A nanobody against a putative quinol monooxygenase

The target is a putative quinol monooxygenase from Desulfosediminicola: MNTVYVTATVKAKPGMEKSLARELSAVVPKVRSEKGCLRYDLHISTDDVSTFLFYEIWESKEALEAHAKAPTLTTLQEKIADMIVSGEVRTWSEMNILM

The starting nanobody, numbered sequentially along its chain, is: QVQLQESGGGLVQAGGSLRLSCAASGSISSIYVMGWYRQAPGKEREFVAGIFDDGRTYYADSVKGRFTISRDNAKNTVYLQMNSLKPEDTAVYYCAVSGEALSWVYLRFGTNFLYWGQGTQVTVSS

A model of the two together, with the target as the first chain:
């Protein structure tokens, strides 16, 4: 199985920054308990307080796909749909770096 | 490498119907989500409809109740049934696919698709 690294960003609508942060923060412990979740960390941009980033590590593509369909995430998506103006999710593989 | 081929566009009178198809071919391990986007002259590309591998569907408000998206996973093909067409639906329609696990909220931004079709023209005359 190949480990999958994820960056997921969302940008809040003006005035929705605190509400978005609250909803995103609330799911972090629940997602960390999902099978195959190796890391799930929430970040806020240093120069744009409306932009948030999840840095995620999943033990496999199958674990990530299960997460994408899980009630915790699908419920979150419903709650935040009207709070955001943009977003992007990217997946990454670790490069092997010879020393 | 994934290639996408749209078909089914054309000229139709207002109130008519068209069915678009988009077949994905090439080196495809899995297709998590397939979507339709459209771009009218002088306008930004906009989301029309998306469908996930488990059958969940999402529609832009402007097409709800008139358009139906479906997919055939065995053929890696997505369809868009467009009913009750209006002149405002005139656009080039593009299909897009992703093998990445996307949330439905990202569909409307169109930012995560690596593979896009060449587009098929839909023209609705008044």
């Amino acid at each position: 199985m190949n480990t999958v690294y994820v960056t997921a960003t969302v940008k809040a609508k003006p005035g929705m920054e605190k509400s978005l942060a609250r909803e995103l923060s609330a799911v972090v412990p629940k997602v960390r308990s999902e099978k195959g979740c190796l890391r799930y960390d929430l970040h806020i941009s240093t120069d744009d307080v409306s932009t948030f980033l999840f840095y995620e590590i999943w033990e496999s593509k199958e674990a990530l796909e299960a997460h994408a369909k899980a009630p915790t995430l699908t419920t979150l998506q419903e709650k935040i749909a009207d709070m955001i103006v943009s977003g992007e999710v990217r997946t990454w593989s670790e490069m092997n770096i010879l020393m | 490498q994934v290639q996408l081929q749209e078909s089914g566009g054309g000229l139709v009178q207002a109130g008519g119907s068209l069915r678009l198809s988009c077949a994905a071919s090439g080196s495809i391990s899995s297709i998590y989500v397939m979507g339709w986007y459209r771009q009218a002259p002088g306008k930004e590309r906009e989301f029309v409809a998306g469908i996930f591998d488990d059958g969940r569907t999402y529609y832009a408000d402007s097409v709800k109740g008139r358009f139906t998206i479906s997919r055939d996973n065995a053929k890696n093909t997505v369809y868009l049934q467009m009913n009750s067409l209006k002149p405002e639906d005139t656009a080039v329609y593009y299909c897009a696919v992703s093998g990445e696990a996307l949330s439905w909220v990202y569909l409307r931004f169109g930012t995560n698709f690596l593979y896009w079709g060449q587009g098929t023209q839909v023209t609705v005359s008044s």

All structures and binding effects here are predictions from computer-modelled interfaces, not measurements.

The first design is Leu102Lys+Trp104Lys, in the binder's CDR3. Leu102 grazes target Val89, and Trp104 rests on target helix residues Gln77 and Ala81. With these mutations, the binder is predicted to bind worse, so the starting sequence remains the running best. No reliable pose emerges. Two charged side chains probably replace hydrophobic packing poorly, though their effects cannot be separated.

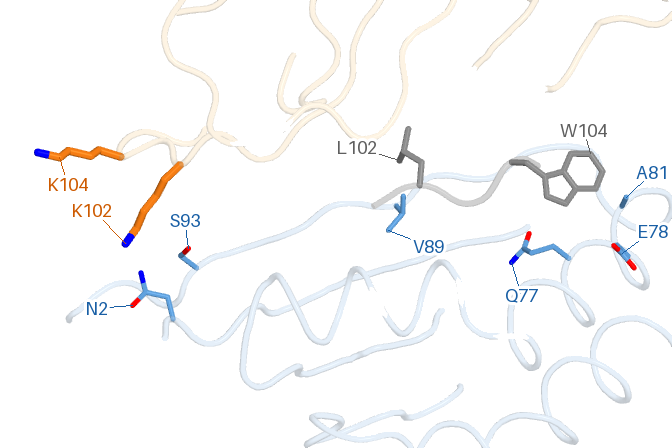
Leu102Lys+Trp104Lys overlaid on the earlier pose, with old side chains gray, new ones orange, and target residues including Gln77, Ala81 and Val89 blue. Here and below, any dashes link polar atoms that lie close in one sampled model; the description keeps to bonds found in a majority of the models.

Leu102Glu changes only the leucine that grazes target Val89. This variant is expected to lose affinity and is dropped. Its placement is uncertain, but a carboxylate may be costly to strip of water beside a nonpolar valine.

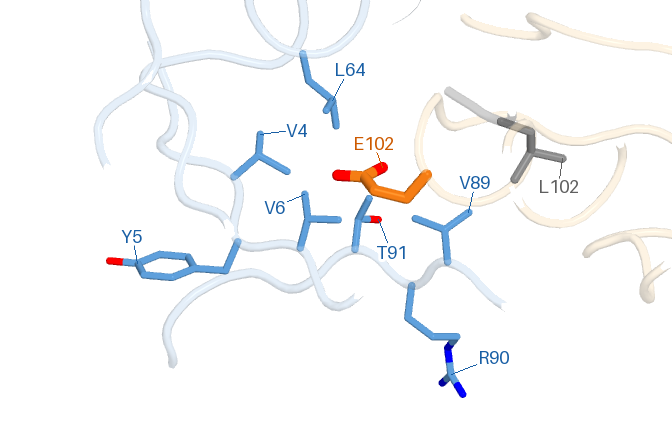
Leu102Glu overlaid on the earlier pose, near target Leu64, Val89 and Thr91.

Phe109Ser replaces a CDR3 ring that lies across target Ile84, Val85, Ser86 and Gly87. Predicted binding after this mutation is about unchanged, and the running best stays. Ser109 touches only target Ser86, which binder Thr111 now also meets, while binder Arg108 trades its hydrogen bond to the backbone of target Ala81 for packing there. These adjustments may offset the missing ring.

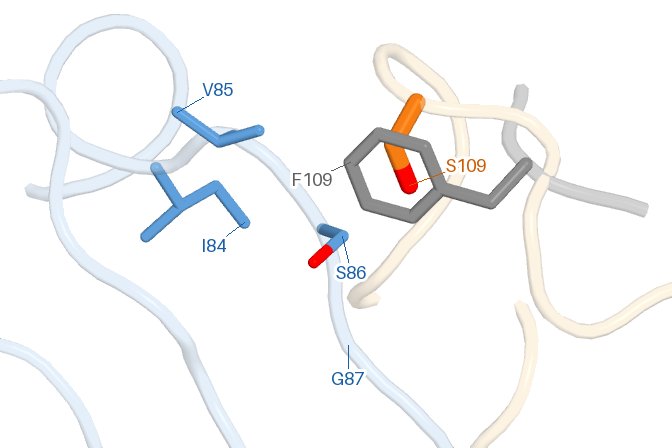
Phe109Ser beside target Ile84, Val85, Ser86 and Gly87.

Arg56Asp+Trp104Gln alters a CDR2 arginine that brushes target Lys69 and Thr74, along with the tryptophan on target Gln77 and Ala81. The pair weakens computed affinity and is set aside. There is no dependable pose to inspect. Losing the broad indole face against the helix is one plausible cause, and the charge reversal is another.

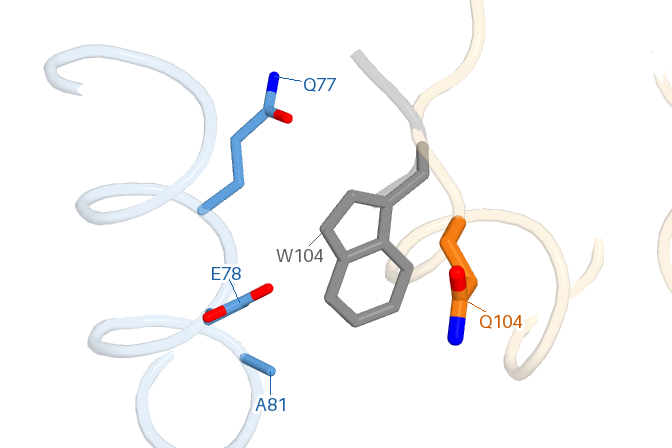
Trp104Gln beside target Gln77, Glu78 and Ala81.

In Ser29Trp+Asn112Lys, the original CDR1 serine just reaches target Lys61, while the CDR3 asparagine sits against target Glu88 and Val89 and hydrogen-bonds to the latter's backbone. If both mutations are made, the binder is expected to bind worse, so neither is kept. The new contacts are unresolved. Lysine may be too long to reproduce the backbone bond, or tryptophan may crowd the rim.

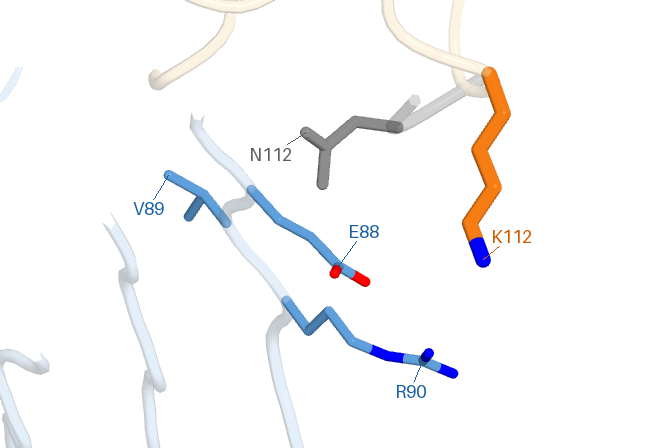
Asn112Lys beside target Glu88, Val89 and Arg90.

Asn112Asp changes that same asparagine, the partner of target Glu88 and Val89, by itself. The variant is predicted to lose affinity and is discarded. It yields no trustworthy pose, but chemistry suggests a reason: aspartate keeps the shape while giving up the amide's hydrogen-bond donor and bringing negative charge near target Glu88.

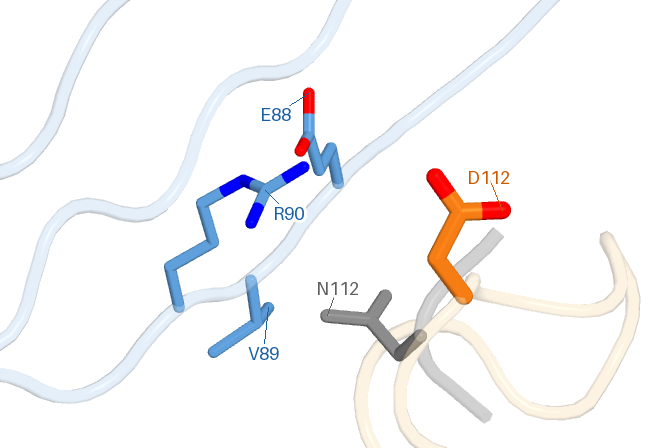
Asn112Asp beside target Glu88, Val89 and Arg90.

Arg108Lys+Phe109Arg replaces the arginine bonded to the backbone of target Ala81 and the ring covering target Ile84 through Gly87. Modelled binding after these mutations is reduced, and they are not retained. The binder's position is unclear. Lysine may miss the bond that the guanidinium makes, and a long charged residue at binder position 109 may fit that uncharged stretch poorly.

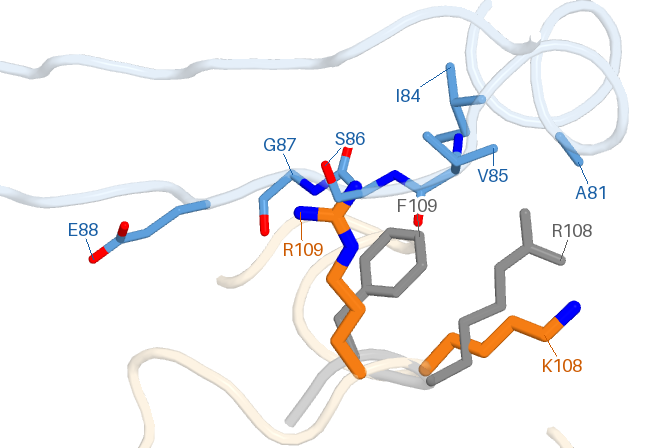
Arg108Lys+Phe109Arg overlaid on the earlier pose, near target Ala81 and Ile84 through Glu88.

Val105Ser+Tyr106His changes the middle of CDR3. Val105 contacts target Gln77 and Ala81, while Tyr106 lies against target strand residues Val10, Gly87, Glu88 and Val89 and hydrogen-bonds to the backbone of target Thr9. The combination lowers predicted affinity, leaving the running best in place. No pose is convincing. Both replacements are smaller and more polar, so either could erode hydrophobic packing.

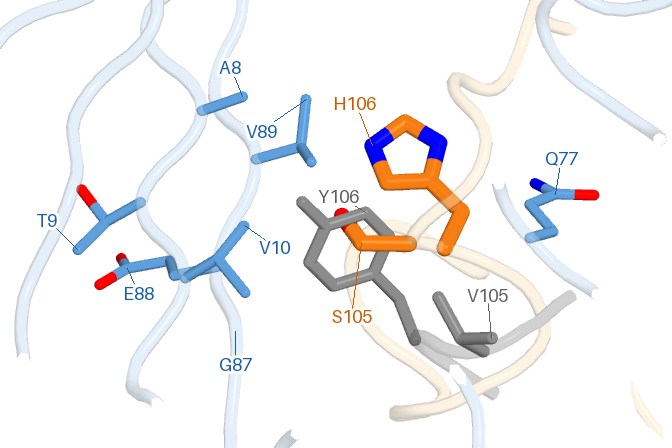
Val105Ser+Tyr106His among target Thr9, Val10, Gln77 and Gly87 through Val89.

Arg56Lys+Phe109Tyr exchanges the arginine skimming target Lys69 and Thr74 and the phenylalanine on target Ile84 through Gly87. With this pair, the binder is predicted to bind worse, and the design is dropped. Its contacts cannot be assigned. The added hydroxyl may be hard to accommodate, though this design alone cannot single it out.

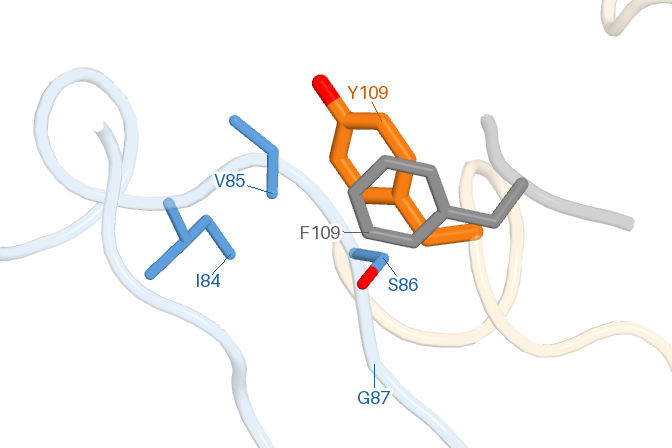
Phe109Tyr beside target Ile84 through Gly87.

Ser103Gly removes a CDR3 side chain that touches and hydrogen-bonds to target Gln77. The variant is expected to gain affinity and becomes the running best. Gly103 hardly meets that glutamine, but binder Trp104 now hydrogen-bonds to it through both backbone and side chain. Glycine probably gives the loop the room or flexibility to settle against the helix.

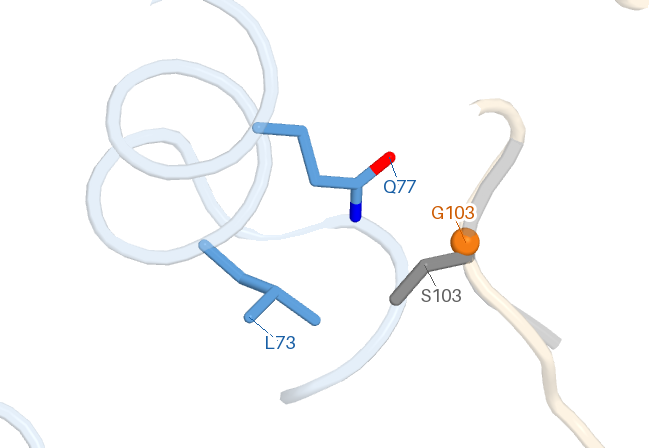
Ser103Gly near target Leu73 and Gln77.

Gly103Ser+Phe109Gly restores serine where glycine grazes target Gln77 and removes the ring now lying on target Ile84, Val85 and Ser86. Predicted binding afterward is greatly reduced, so Gly103 and Phe109 stay. No clear pose results. The reversal presumably surrenders the previous gain, and glycine at binder position 109 may also loosen the loop.

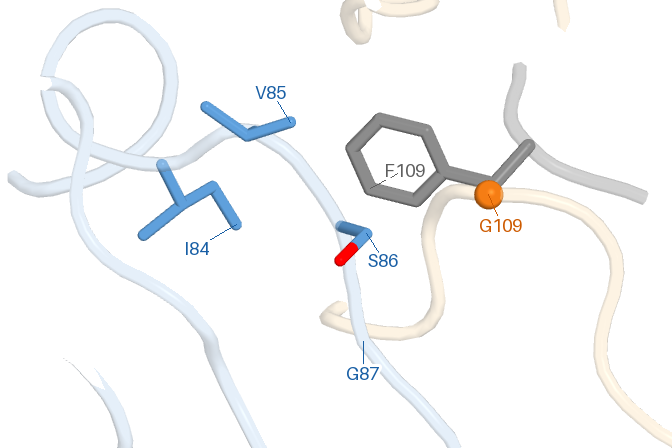
Phe109Gly beside target Ile84 through Gly87.

Glu100Arg reverses the charge of a CDR3 residue that rests on and hydrogen-bonds to target Thr91. It improves computed affinity and joins Gly103 in the running best. Arg100 hydrogen-bonds to the backbone of target Val89 and lies against target Arg90, while binder Tyr32 picks up packing with target Lys69. Reaching the strand backbone seems to outweigh the closeness of two positive charges.

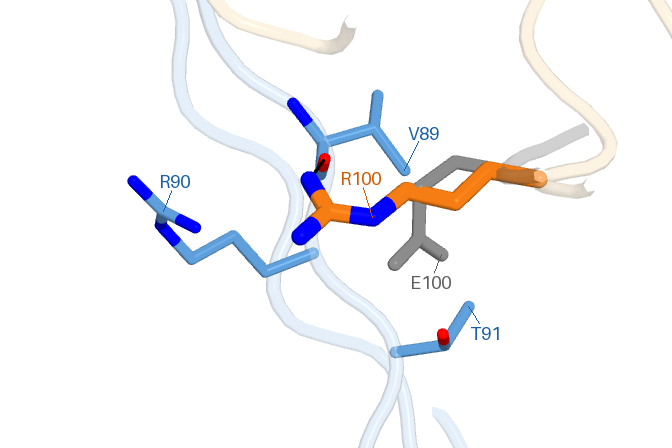
Glu100Arg beside target Val89, Arg90 and Thr91.

Phe109Tyr, now alone, adds a hydroxyl to the ring spanning target Ile84 through Gly87. If it is made, the binder is predicted to bind far worse, so phenylalanine stays. No reliable contacts are available to explain this. Since serine was tolerated earlier, the trouble is more likely extra length or a poorly placed hydroxyl than polarity as such.

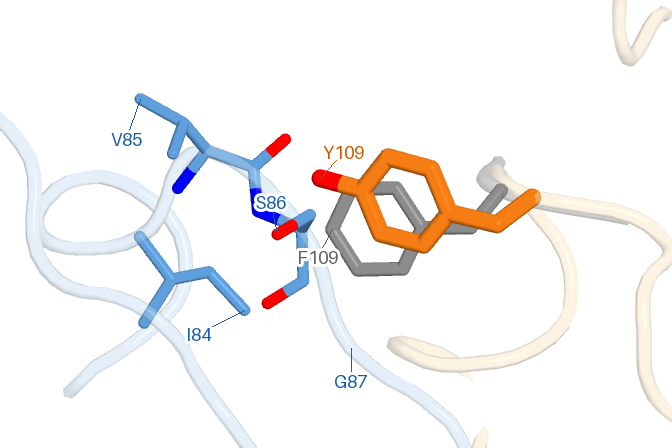
Phe109Tyr next to target Ile84, Val85, Ser86 and Gly87.

Ala101Ser+Asn112His changes an alanine nestled against target helix residues Leu64 and Glu65, and the asparagine that meets target Glu88 and bonds to the backbone of target Val89. The variant is expected to suffer a large loss of affinity and is rejected. Its pose is undetermined. Histidine may not match the amide's bonding geometry, or serine may bury an unpaired hydroxyl.

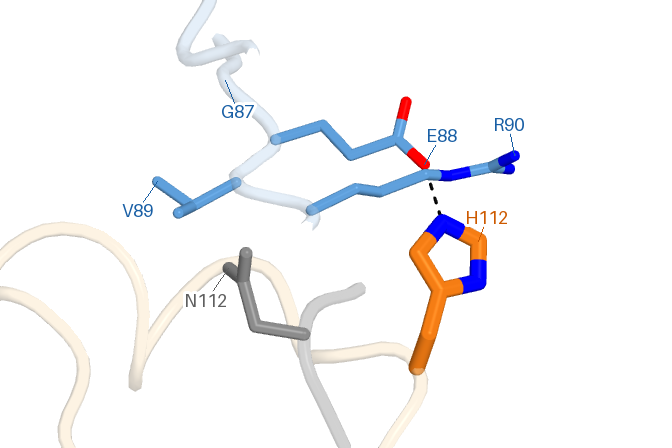
Asn112His beside target Gly87 through Arg90.

Gly103Leu puts a branched side chain where the binder only brushes target Gln77. Modelled binding after the mutation is sharply reduced, and glycine is retained. The new contacts are unknown, but glycine's advantage over both serine and leucine suggests tight space or a backbone shape that side chains disfavor.

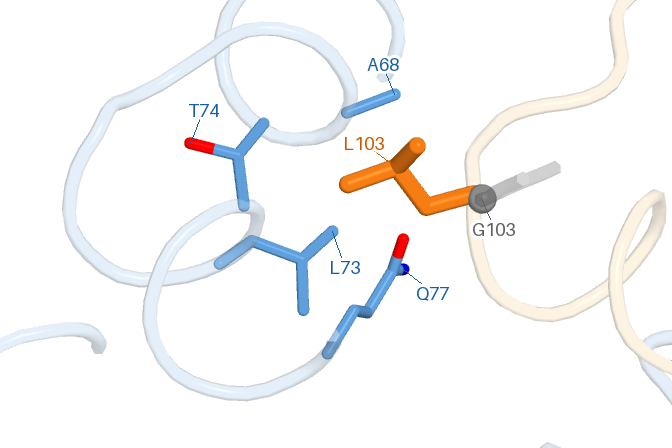
Gly103Leu overlaid on the earlier pose, near target Ala68, Leu73, Thr74 and Gln77.

Tyr106His alone replaces the ring lying on target Val10, Gly87, Glu88 and Val89. It greatly weakens predicted affinity and is not carried forward. Although no firm pose emerges, the smaller, more polar imidazole probably covers this strand surface less well.

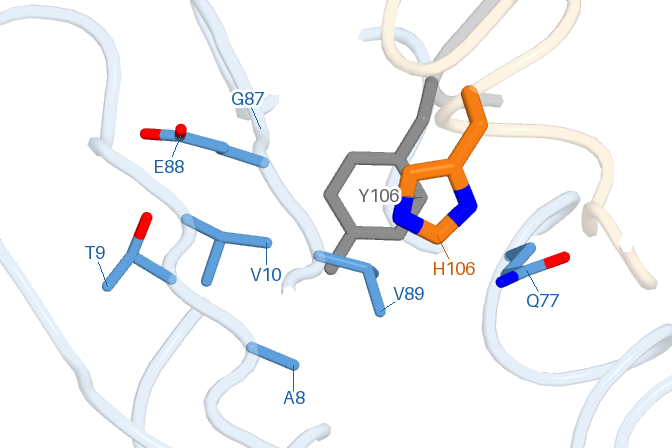
Tyr106His near target Thr9, Val10 and Gly87 through Val89.

Val105Ile+Gly110Pro changes a valine now touching target Gln77, Ala81 and Ile84, and a CDR3 glycine with no consistent target contact. With both mutations, the binder is predicted to bind far better, and this becomes the running best. Ile105 keeps those contacts, reaches target Ile80 and hydrogen-bonds through its backbone to target Gln77. Binder Arg100 adds packing against target Thr91, while Pro110 makes no lasting contact. Isoleucine may fill spare room along the helix and proline may stiffen the loop, but neither is tested alone.

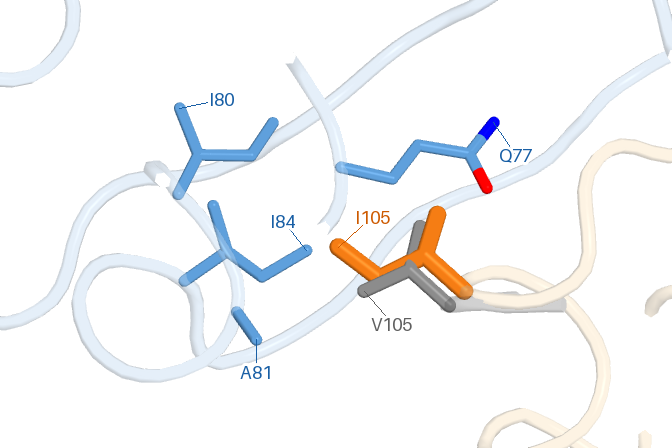
Val105Ile beside target Gln77, Ile80, Ala81 and Ile84.

The best design overall carries Glu100Arg+Ser103Gly+Val105Ile+Gly110Pro. Its interface is modelled with confidence, and it is predicted to bind far better than the start. Its sequence is: QVQLQESGGGLVQAGGSLRLSCAASGSISSIYVMGWYRQAPGKEREFVAGIFDDGRTYYADSVKGRFTISRDNAKNTVYLQMNSLKPEDTAVYYCAVSGRALGWIYLRFPTNFLYWGQGTQVTVSS

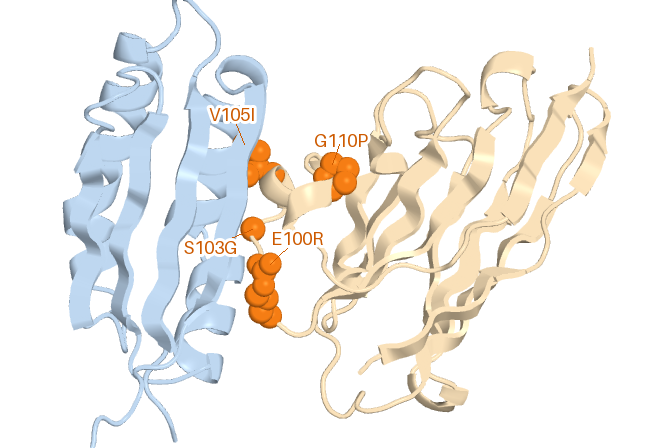
The final complex, with the target pale blue, the binder pale orange and the side chains that differ from the start as orange spheres.

The predictions favor a CDR3 that bridges the target helix around Gln77 to Ala81 and the target strand from Val85 to Thr91. On the helix side, they favor a binder with glycine at 103, tryptophan at 104 and isoleucine at 105, the last together with proline at 110. Along the strand, they favor tyrosine at 106, with arginine at 100 and asparagine at 112 to hydrogen-bond to the target backbone. Binder position 109 suits phenylalanine and, in the starting sequence, tolerates serine. Binder Tyr32 and Asp53 add packing and a salt bridge at target Lys69, though neither is varied. The predictions argue against acidic residues at binder positions 102 and 112, bulk at 103, histidine at 106 and tyrosine at 109, and, from paired mutations only, against lysine or glutamine at 104.